Student: What is the target, and where does the binder sit?

Tutor: It is a rhodanese-related sulfurtransferase from Flavobacteriaceae, or possibly one domain of it. The binder, an antibody Fv, sits on a loop and an adjoining helical stretch, where acidic and hydrophobic side chains mingle. All the structures and outcomes here are computed, and none is measured.

Student: The target sequence is: MKYLLILFITTLSFTTSNAQVKDTITVLNAEQFTKAISADSIQLLDVRTPEEFAEGHINDAQNINFLEPETFYIEVEKLDRSKPLYLYCRSGNRSGQAAVKLDSLGFKKIYDLKGGYMNYPKPEKE

The starting heavy and light chains are: VH: QVQLVQSGSEVKKPGASVTVSCKASGYTSTDYSTHWVRQAPGQGLEWIGWILMSIGVKNYGQKFEDRVSMTRETSISTAYMELRSLRSDDTAVYYCLTIILGSRRNFYYWGQGTLVTVSS VL: DIQMTQSPSTLSASVGDRVTITCRASQTESEEFAWYQQKPGKAPNILIYKGSILGNGVPARFSGGGSGTEFTLTISGLQPDDFATYYCQQRDRDTGTFGQGTKVEIK

Folding the sequences together gives this model.
Amino acid sequence: MKYLLILFITTLSFTTSNAQVKDTITVLNAEQFTKAISADSIQLLDVRTPEEFAEGHINDAQNINFLEPETFYIEVEKLDRSKPLYLYCRSGNRSGQAAVKLDSLGFKKIYDLKGGYMNYPKPEKE
Amino acid sequence: QVQLVQSGSEVKKPGASVTVSCKASGYTSTDYSTHWVRQAPGQGLEWIGWILMSIGVKNYGQKFEDRVSMTRETSISTAYMELRSLRSDDTAVYYCLTIILGSRRNFYYWGQGTLVTVSS
Amino acid sequence: DIQMTQSPSTLSASVGDRVTITCRASQTESEEFAWYQQKPGKAPNILIYKGSILGNGVPARFSGGGSGTEFTLTISGLQPDDFATYYCQQRDRDTGTFGQGTKVEIK
């Protein structure tokens, strides 16, 4: 049984396997995202095109273009699956789709920027 | 030069499985993807799925997800596609399409095609 | 899977004509868009990839265009060797969906 232990009242302790269906993907607003990416030991991805990235991006984000599938998988394979991964695109569409693929690749903590770069507070001019 | 050579034609009965191979010669790196595409008689091209040769990431078309397996053997530069539970409407020419990632350009090579005939 | 709608399905043209074939994708923000030529009994050949980049050895009379969800293949100055079937393909987002094909026939 899995749960013939119906006898012992279930008081307990572990429905943790049920927690495995808990979403590994969290969507953050700009304020939450900005605060989170100031921490140490995080990974920040810009999944937009190189042209979009060159026109402006958040902090020291790594550009890994989601629209080039071979390159996307090769580059994300180099990342640490156990560390928090923060990603964004232009509007949230590409990054939402990328997050699903990163989840399937075993990334444990995935944070997607709601509204993407277009709705993010503009960075200072250099 | 790079050449793709596929395994020979096959005749199968309904319910059987088939494996088609695609060997890339003239290229020794693993920085390429292999797509499998089929074409039923008189029909257009139908994408089955792909495998990334270097790390083995694979994705299948929704229609084929429960019947197809793609694998690779990098030491001999060969990709494999297995299609299970064959039906008569799986009769088609099966192509491999290899996309080699260059630093400035990508290169697209098609295999010669493998005819798979499914009949009772 | 992504749907690709290719038009026209058949196109009659004369040598020297300019012809345009269109593909419409069901999703936005697409970059891995390819065009292939296929002659009867032969494997396809690449013409255009990433929307506009010519494949190796492809004549300059072929060009790719469009953006968003609509992409085009243009053949400027159609040659006898260009009477074939043409397919578009989108490869973004782990897909590889083909359009239905356009047969270019001699008029």

How are residues named?

Tutor: Numbering runs sequentially along each chain. Binder residues are marked heavy-chain or light-chain, and the rest are the target's. Each trial is compared with the baseline, the best design so far.

Student: Is it true that light-chain D92M binds more poorly than the starting design?

Tutor: Yes, by the prediction. The aspartate in CDR-L3 rests against Leu67, whereas methionine finds no lasting contact, and light-chain Glu29 loses its salt bridge to Arg94. A hydrophobic neighbour does not guarantee that a hydrophobic replacement will reach it.

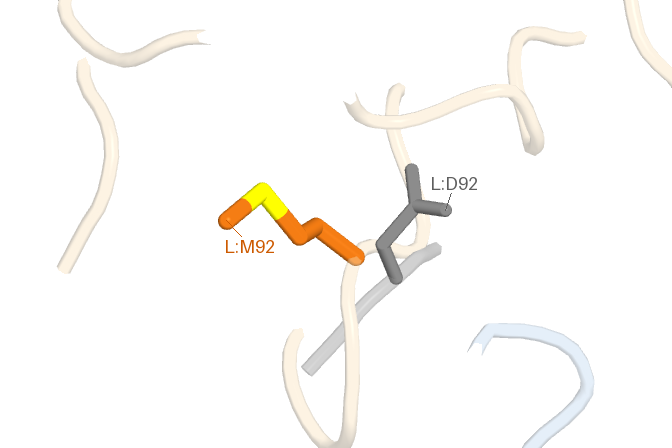
Light-chain D92M has no target residue near enough to draw; close-ups show old side chains in gray, new ones in orange and target residues in blue. Dashes in these pictures mark polar contacts in a single prediction; the description keeps to bonds found in a majority of the models.

Student: Might light-chain D94N be expected to bind more poorly?

Tutor: Yes, much poorer binding is expected. This CDR-L3 aspartate hydrogen-bonds to Tyr73, forms a salt bridge with Lys101 and lies against both. With asparagine, the binder cannot be placed reliably. Since the shape is similar, the lost negative charge is the likely cause.

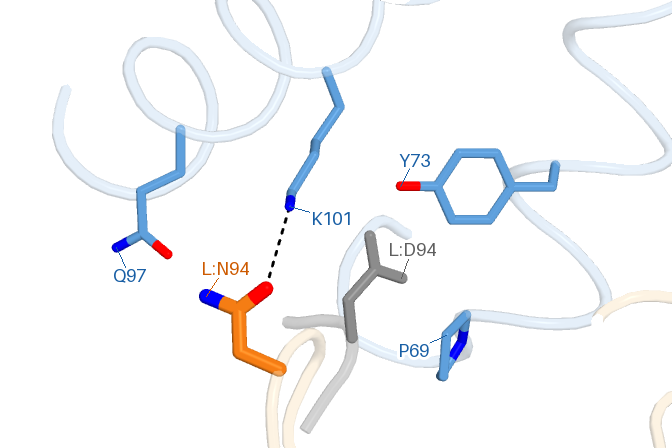
Light-chain D94N is shown with target Pro69, Tyr73, Gln97 and Lys101.

Student: Does light-chain T28M strengthen binding?

Tutor: No, predicted binding gets weaker. The threonine in CDR-L1 only grazes Asn93, and methionine holds no contact. Nearby, light-chain Glu29 loses its salt bridge to Arg94, while light-chain Glu31 loses its contact with Thr49 and hydrogen bond to Asn65. The mutation may disturb how the loop sits.

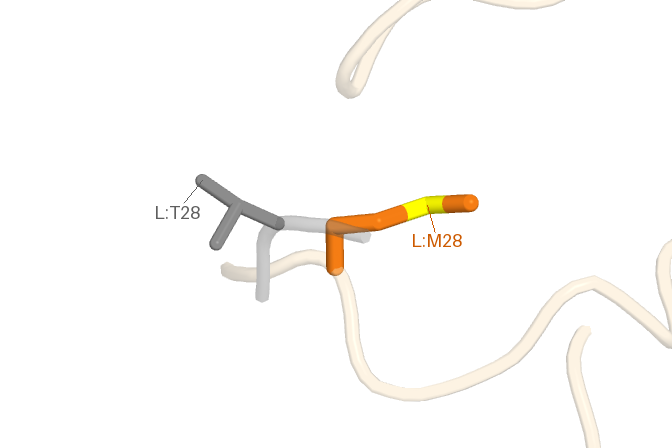
Light-chain T28M is shown, with no target residue near enough to draw.

Student: How does light-chain D94A compare with the baseline in affinity?

Tutor: It is predicted to fall far short, and no dependable binding arrangement emerges. Alanine can offer neither the hydrogen bond to Tyr73 nor a charge for Lys101. Together with the asparagine result, this suggests the carboxylate is an anchor.

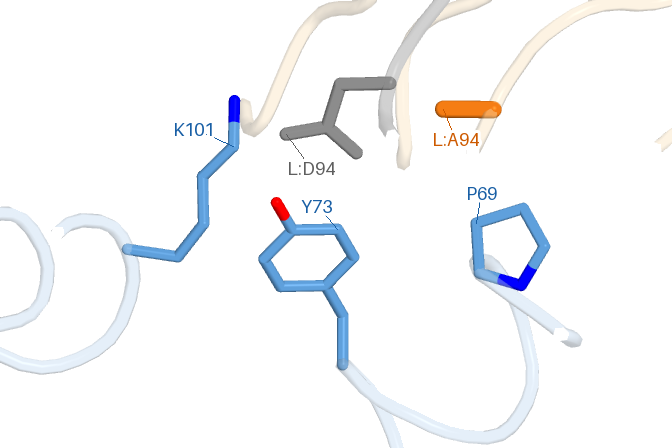
Light-chain D94A is shown with target Pro69, Tyr73 and Lys101.

Student: Can heavy-chain L52K/I55F with light-chain E29Y be regarded as beneficial?

Tutor: No, it is predicted to be highly detrimental. In the baseline's CDR-H2, heavy-chain Leu52 lies against Glu70 and Ile74, and heavy-chain Ile55 against Tyr73 and Glu77. Light-chain Glu29 pairs with Arg94. The variant's placement is too uncertain to give new contacts, and no single mutation can be blamed.

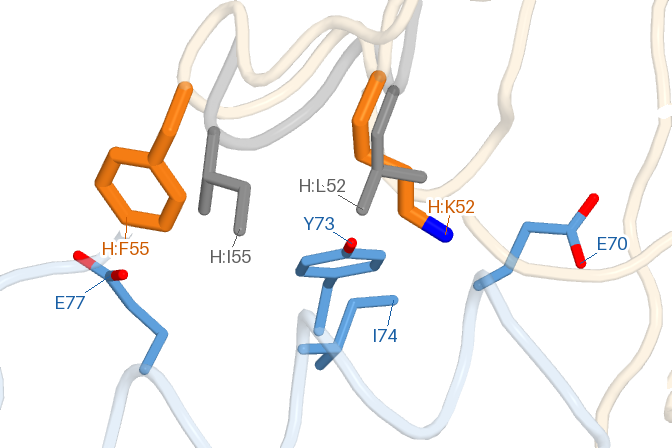
Heavy-chain L52K/I55F is overlaid on the baseline's pose, with target Glu70, Tyr73, Ile74 and Glu77.

Student: What would you expect light-chain D92I to do to binding, if anything?

Tutor: Probably weaken it. Like methionine, isoleucine fails to keep the aspartate's contact with Leu67. Light-chain Arg93 settles against Gln97, but light-chain Glu31 loses its hydrogen bond to Asn65, even as it moves clear of Glu68's like charge. Perhaps the aspartate helps shape these loops in a way neither hydrophobic residue does.

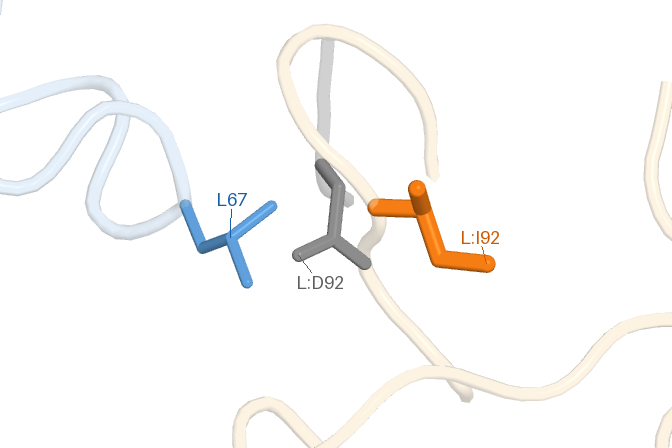
Light-chain D92I is shown with target Leu67.

Student: Am I right that heavy-chain D31K binds more poorly than the baseline?

Tutor: No, it is predicted to bind more strongly. The aspartate in CDR-H1 has no regular partner, whereas lysine lies along Ile74 and forms a salt bridge with Glu75. A long side chain with a positive tip plausibly suits this pairing of hydrophobic and acidic residues. Heavy-chain Leu101 also reaches Glu68, though contacts with Glu77 and Thr49 drop away elsewhere. This variant becomes the baseline.

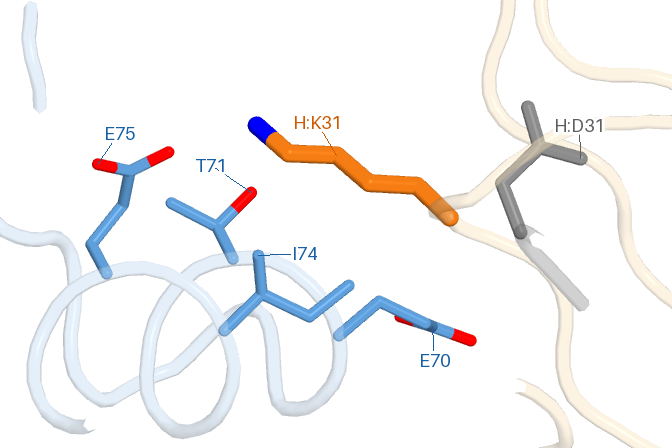
Heavy-chain D31K is shown with target Glu70, Thr71, Ile74 and Glu75.

Student: Might heavy-chain I55W be expected to bind more poorly?

Tutor: Yes, poorer binding is expected. Isoleucine touches Tyr73, and tryptophan extends to Val76, Glu77, Arg81 and Leu105 as well. However, heavy-chain Lys31 loses its salt bridge to Glu75, and heavy-chain Leu101 leaves Glu68. The large ring may shift the heavy chain at a cost that outweighs the added surface.

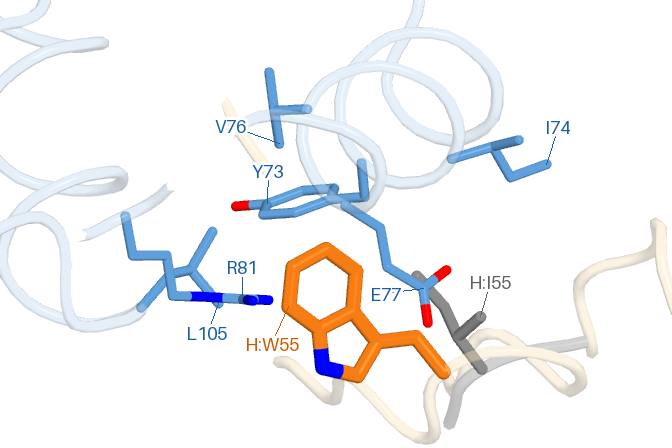
Heavy-chain I55W is shown with target Tyr73, Ile74, Val76, Glu77, Arg81 and Leu105.

Student: Does heavy-chain V57F strengthen binding?

Tutor: No, modelled binding gets far weaker. Phenylalanine keeps this CDR-H2 valine's contact with Tyr73 and adds Leu105, while heavy-chain Trp50 and Ile55 gain Glu70 and Glu77, respectively. Yet heavy-chain Lys31 loses both Ile74 and Glu75, and heavy-chain Leu101 loses Glu68. Extra bulk here seems to pull the other heavy-chain loops out of position.

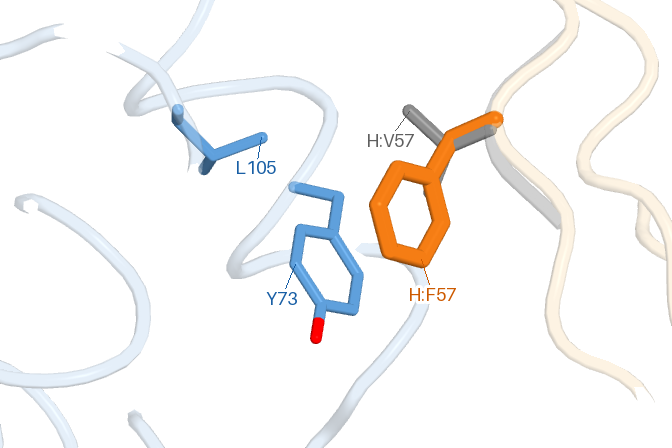
Heavy-chain V57F is shown with target Tyr73 and Leu105.

Student: How does light-chain E32M/R93M/G96S compare with the baseline in affinity?

Tutor: It is predicted to outperform it. In CDR-L1, light-chain Glu32 sits against the similarly charged Glu68, whereas methionine meets Leu67 and Pro69. In CDR-L3, light-chain Arg93 touches Phe66 and hydrogen-bonds to Gln97; its replacement nestles among Phe66, Pro69, Phe72 and Tyr73. Neither glycine nor serine at light-chain position 96 holds a contact.

Elsewhere, heavy-chain Asn106 gains a hydrogen bond to Glu68 and heavy-chain Trp50 meets Glu70, while light-chain Glu29 trades its salt bridges to Arg90 and Arg94 for contact with Leu67. Less repulsion and better hydrophobic coverage could explain the gain, but the mutations cannot be credited separately. All three join heavy-chain D31K in the baseline.

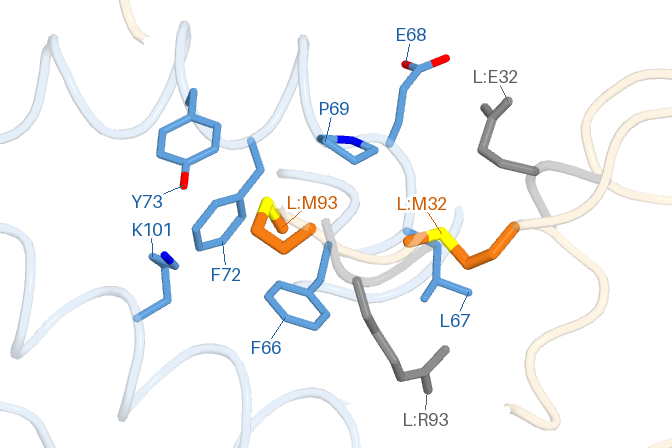
Light-chain E32M/R93M is shown with target Phe66, Leu67, Glu68, Pro69, Phe72, Tyr73 and Lys101.

Student: Can heavy-chain L101K be regarded as beneficial?

Tutor: No, it is predicted to be detrimental. The leucine in CDR-H3 rests against Glu70. Lysine instead forms a salt bridge with Glu68, and heavy-chain Asn106 loses its hydrogen bond to that glutamate. Light-chain Lys50 already pairs with Glu68 in the baseline, so another positive charge may add too little to repay the losses.

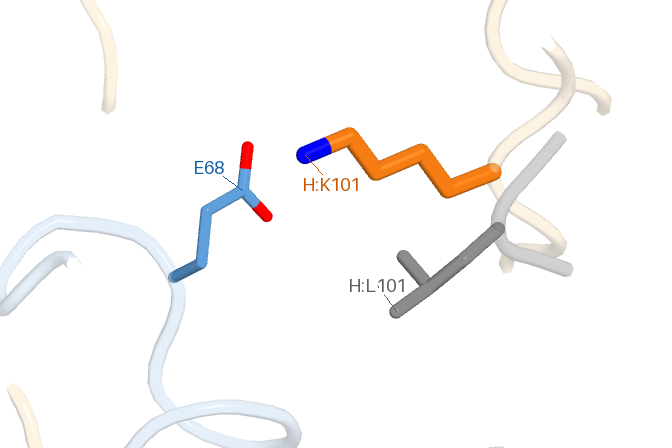
Heavy-chain L101K is shown with target Glu68.

Student: What would you expect heavy-chain L52G to do to binding?

Tutor: Probably weaken it greatly. Glycine removes the side chain that covers Glu70 and Ile74, and the binder no longer has a well-defined position. A gap in the interface or a looser CDR-H2 could be responsible.

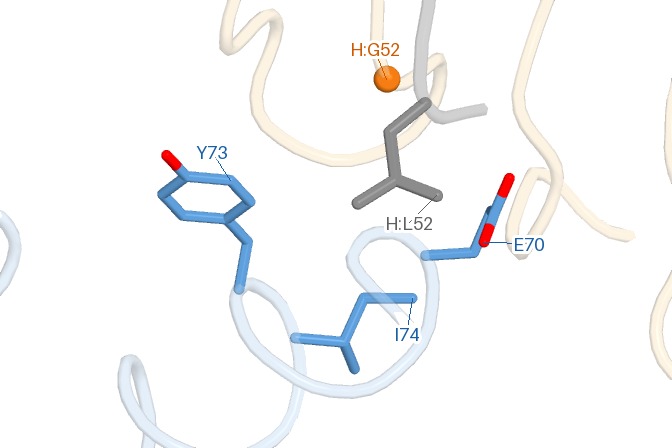
Heavy-chain L52G is shown with target Glu70, Tyr73 and Ile74.

Student: Is it true that heavy-chain I55R with light-chain E31N/D94M binds more poorly than the baseline?

Tutor: Yes, far more poorly in the prediction. The arginine forms a salt bridge with Glu77, but gives up isoleucine's contact with Tyr73 and approaches the positive Arg81. Light-chain Glu31 lies against Thr49 and Leu67, near the like-charged Glu51; asparagine merely brushes Thr49 and Glu51. The methionine touches Lys101 without the aspartate's salt bridge or its hydrogen bond to Tyr73.

Light-chain Glu29 regains Arg94, but heavy-chain Leu52 slips from Ile74 to Tyr73. The result fits the earlier losses of light-chain Asp94, though any of these mutations could contribute.

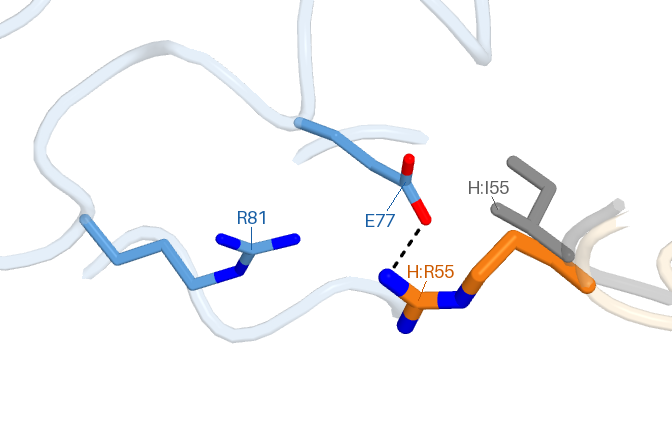
Heavy-chain I55R is shown with target Glu77 and Arg81.

Student: Might heavy-chain H35F/I55F/N106Y be expected to bind more poorly?

Tutor: Yes, poorer binding is expected. At heavy-chain position 35, both histidine and phenylalanine only skim Glu70. Heavy-chain Phe55 keeps Tyr73 and Glu77 and adds Arg81 and Leu105. Heavy-chain Tyr106 retains asparagine's hydrogen bond to Glu68 and adds one to Thr71. However, heavy-chain Trp50 and Leu52 both lose Glu70, and light-chain Glu31 comes close to the like-charged Glu68. The larger rings may displace the fit around Glu70, but their effects are not separable.

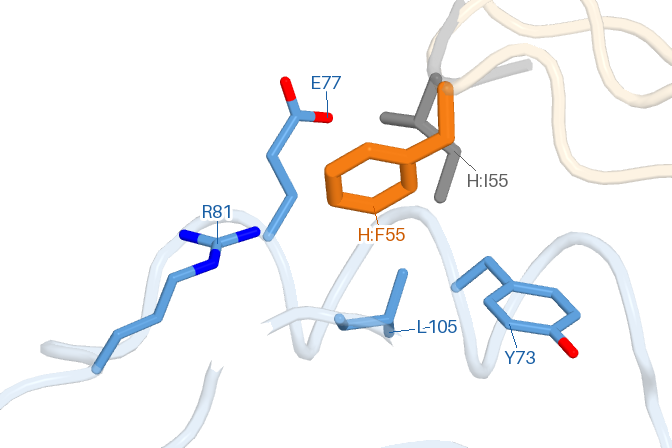
Heavy-chain I55F is shown with target Tyr73, Glu77, Arg81 and Leu105.

Student: Which design is best overall?

Tutor: The one with heavy-chain D31K and light-chain E32M/R93M/G96S. It is predicted to bind far better than the start, with moderate confidence in the modelled interface.

Its sequences are: VH: QVQLVQSGSEVKKPGASVTVSCKASGYTSTKYSTHWVRQAPGQGLEWIGWILMSIGVKNYGQKFEDRVSMTRETSISTAYMELRSLRSDDTAVYYCLTIILGSRRNFYYWGQGTLVTVSS VL: DIQMTQSPSTLSASVGDRVTITCRASQTESEMFAWYQQKPGKAPNILIYKGSILGNGVPARFSGGGSGTEFTLTISGLQPDDFATYYCQQRDMDTSTFGQGTKVEIK

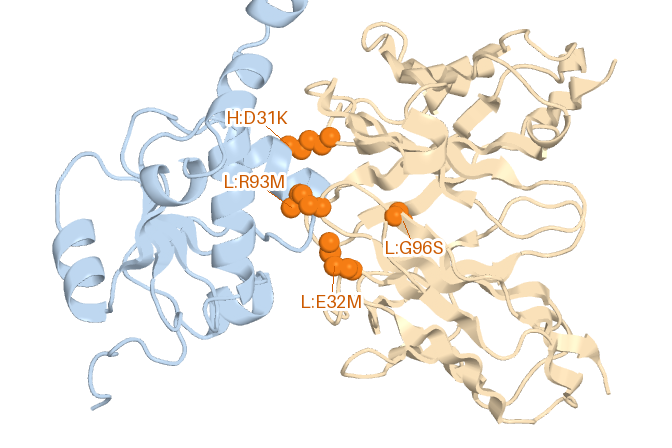
The final complex shows the target in pale blue, the binder in pale orange and side chains that differ from the start as orange spheres.

Student: What does this target want from a binder?

Tutor: The predictions favor well-placed charges around a snug hydrophobic centre. They favor aspartate at light-chain position 94, facing Tyr73 and Lys101, and lysine at heavy-chain position 31, facing Ile74 and Glu75. In the best model, Glu68 is met by light-chain Lys50 and heavy-chain Asn106, and Glu70 by light-chain Arg91 and heavy-chain Ser33, though the trials do not test these individually.

Heavy-chain Trp50 and the aliphatic heavy-chain Leu52, Ile55, Val57 and Leu101 cover Glu70, Tyr73 and Ile74. Methionines at light-chain positions 32 and 93, favored as part of a combination, cover the hydrophobic patch around Phe66, Leu67 and Pro69.

The predictions argue against neutralizing light-chain Asp94, putting hydrophobic replacements at light-chain positions 28 or 92, stripping heavy-chain Leu52 of its side chain, or changing heavy-chain Leu101 to lysine. They also disfavor large rings at heavy-chain positions 55 and 57, where added contacts come with losses elsewhere.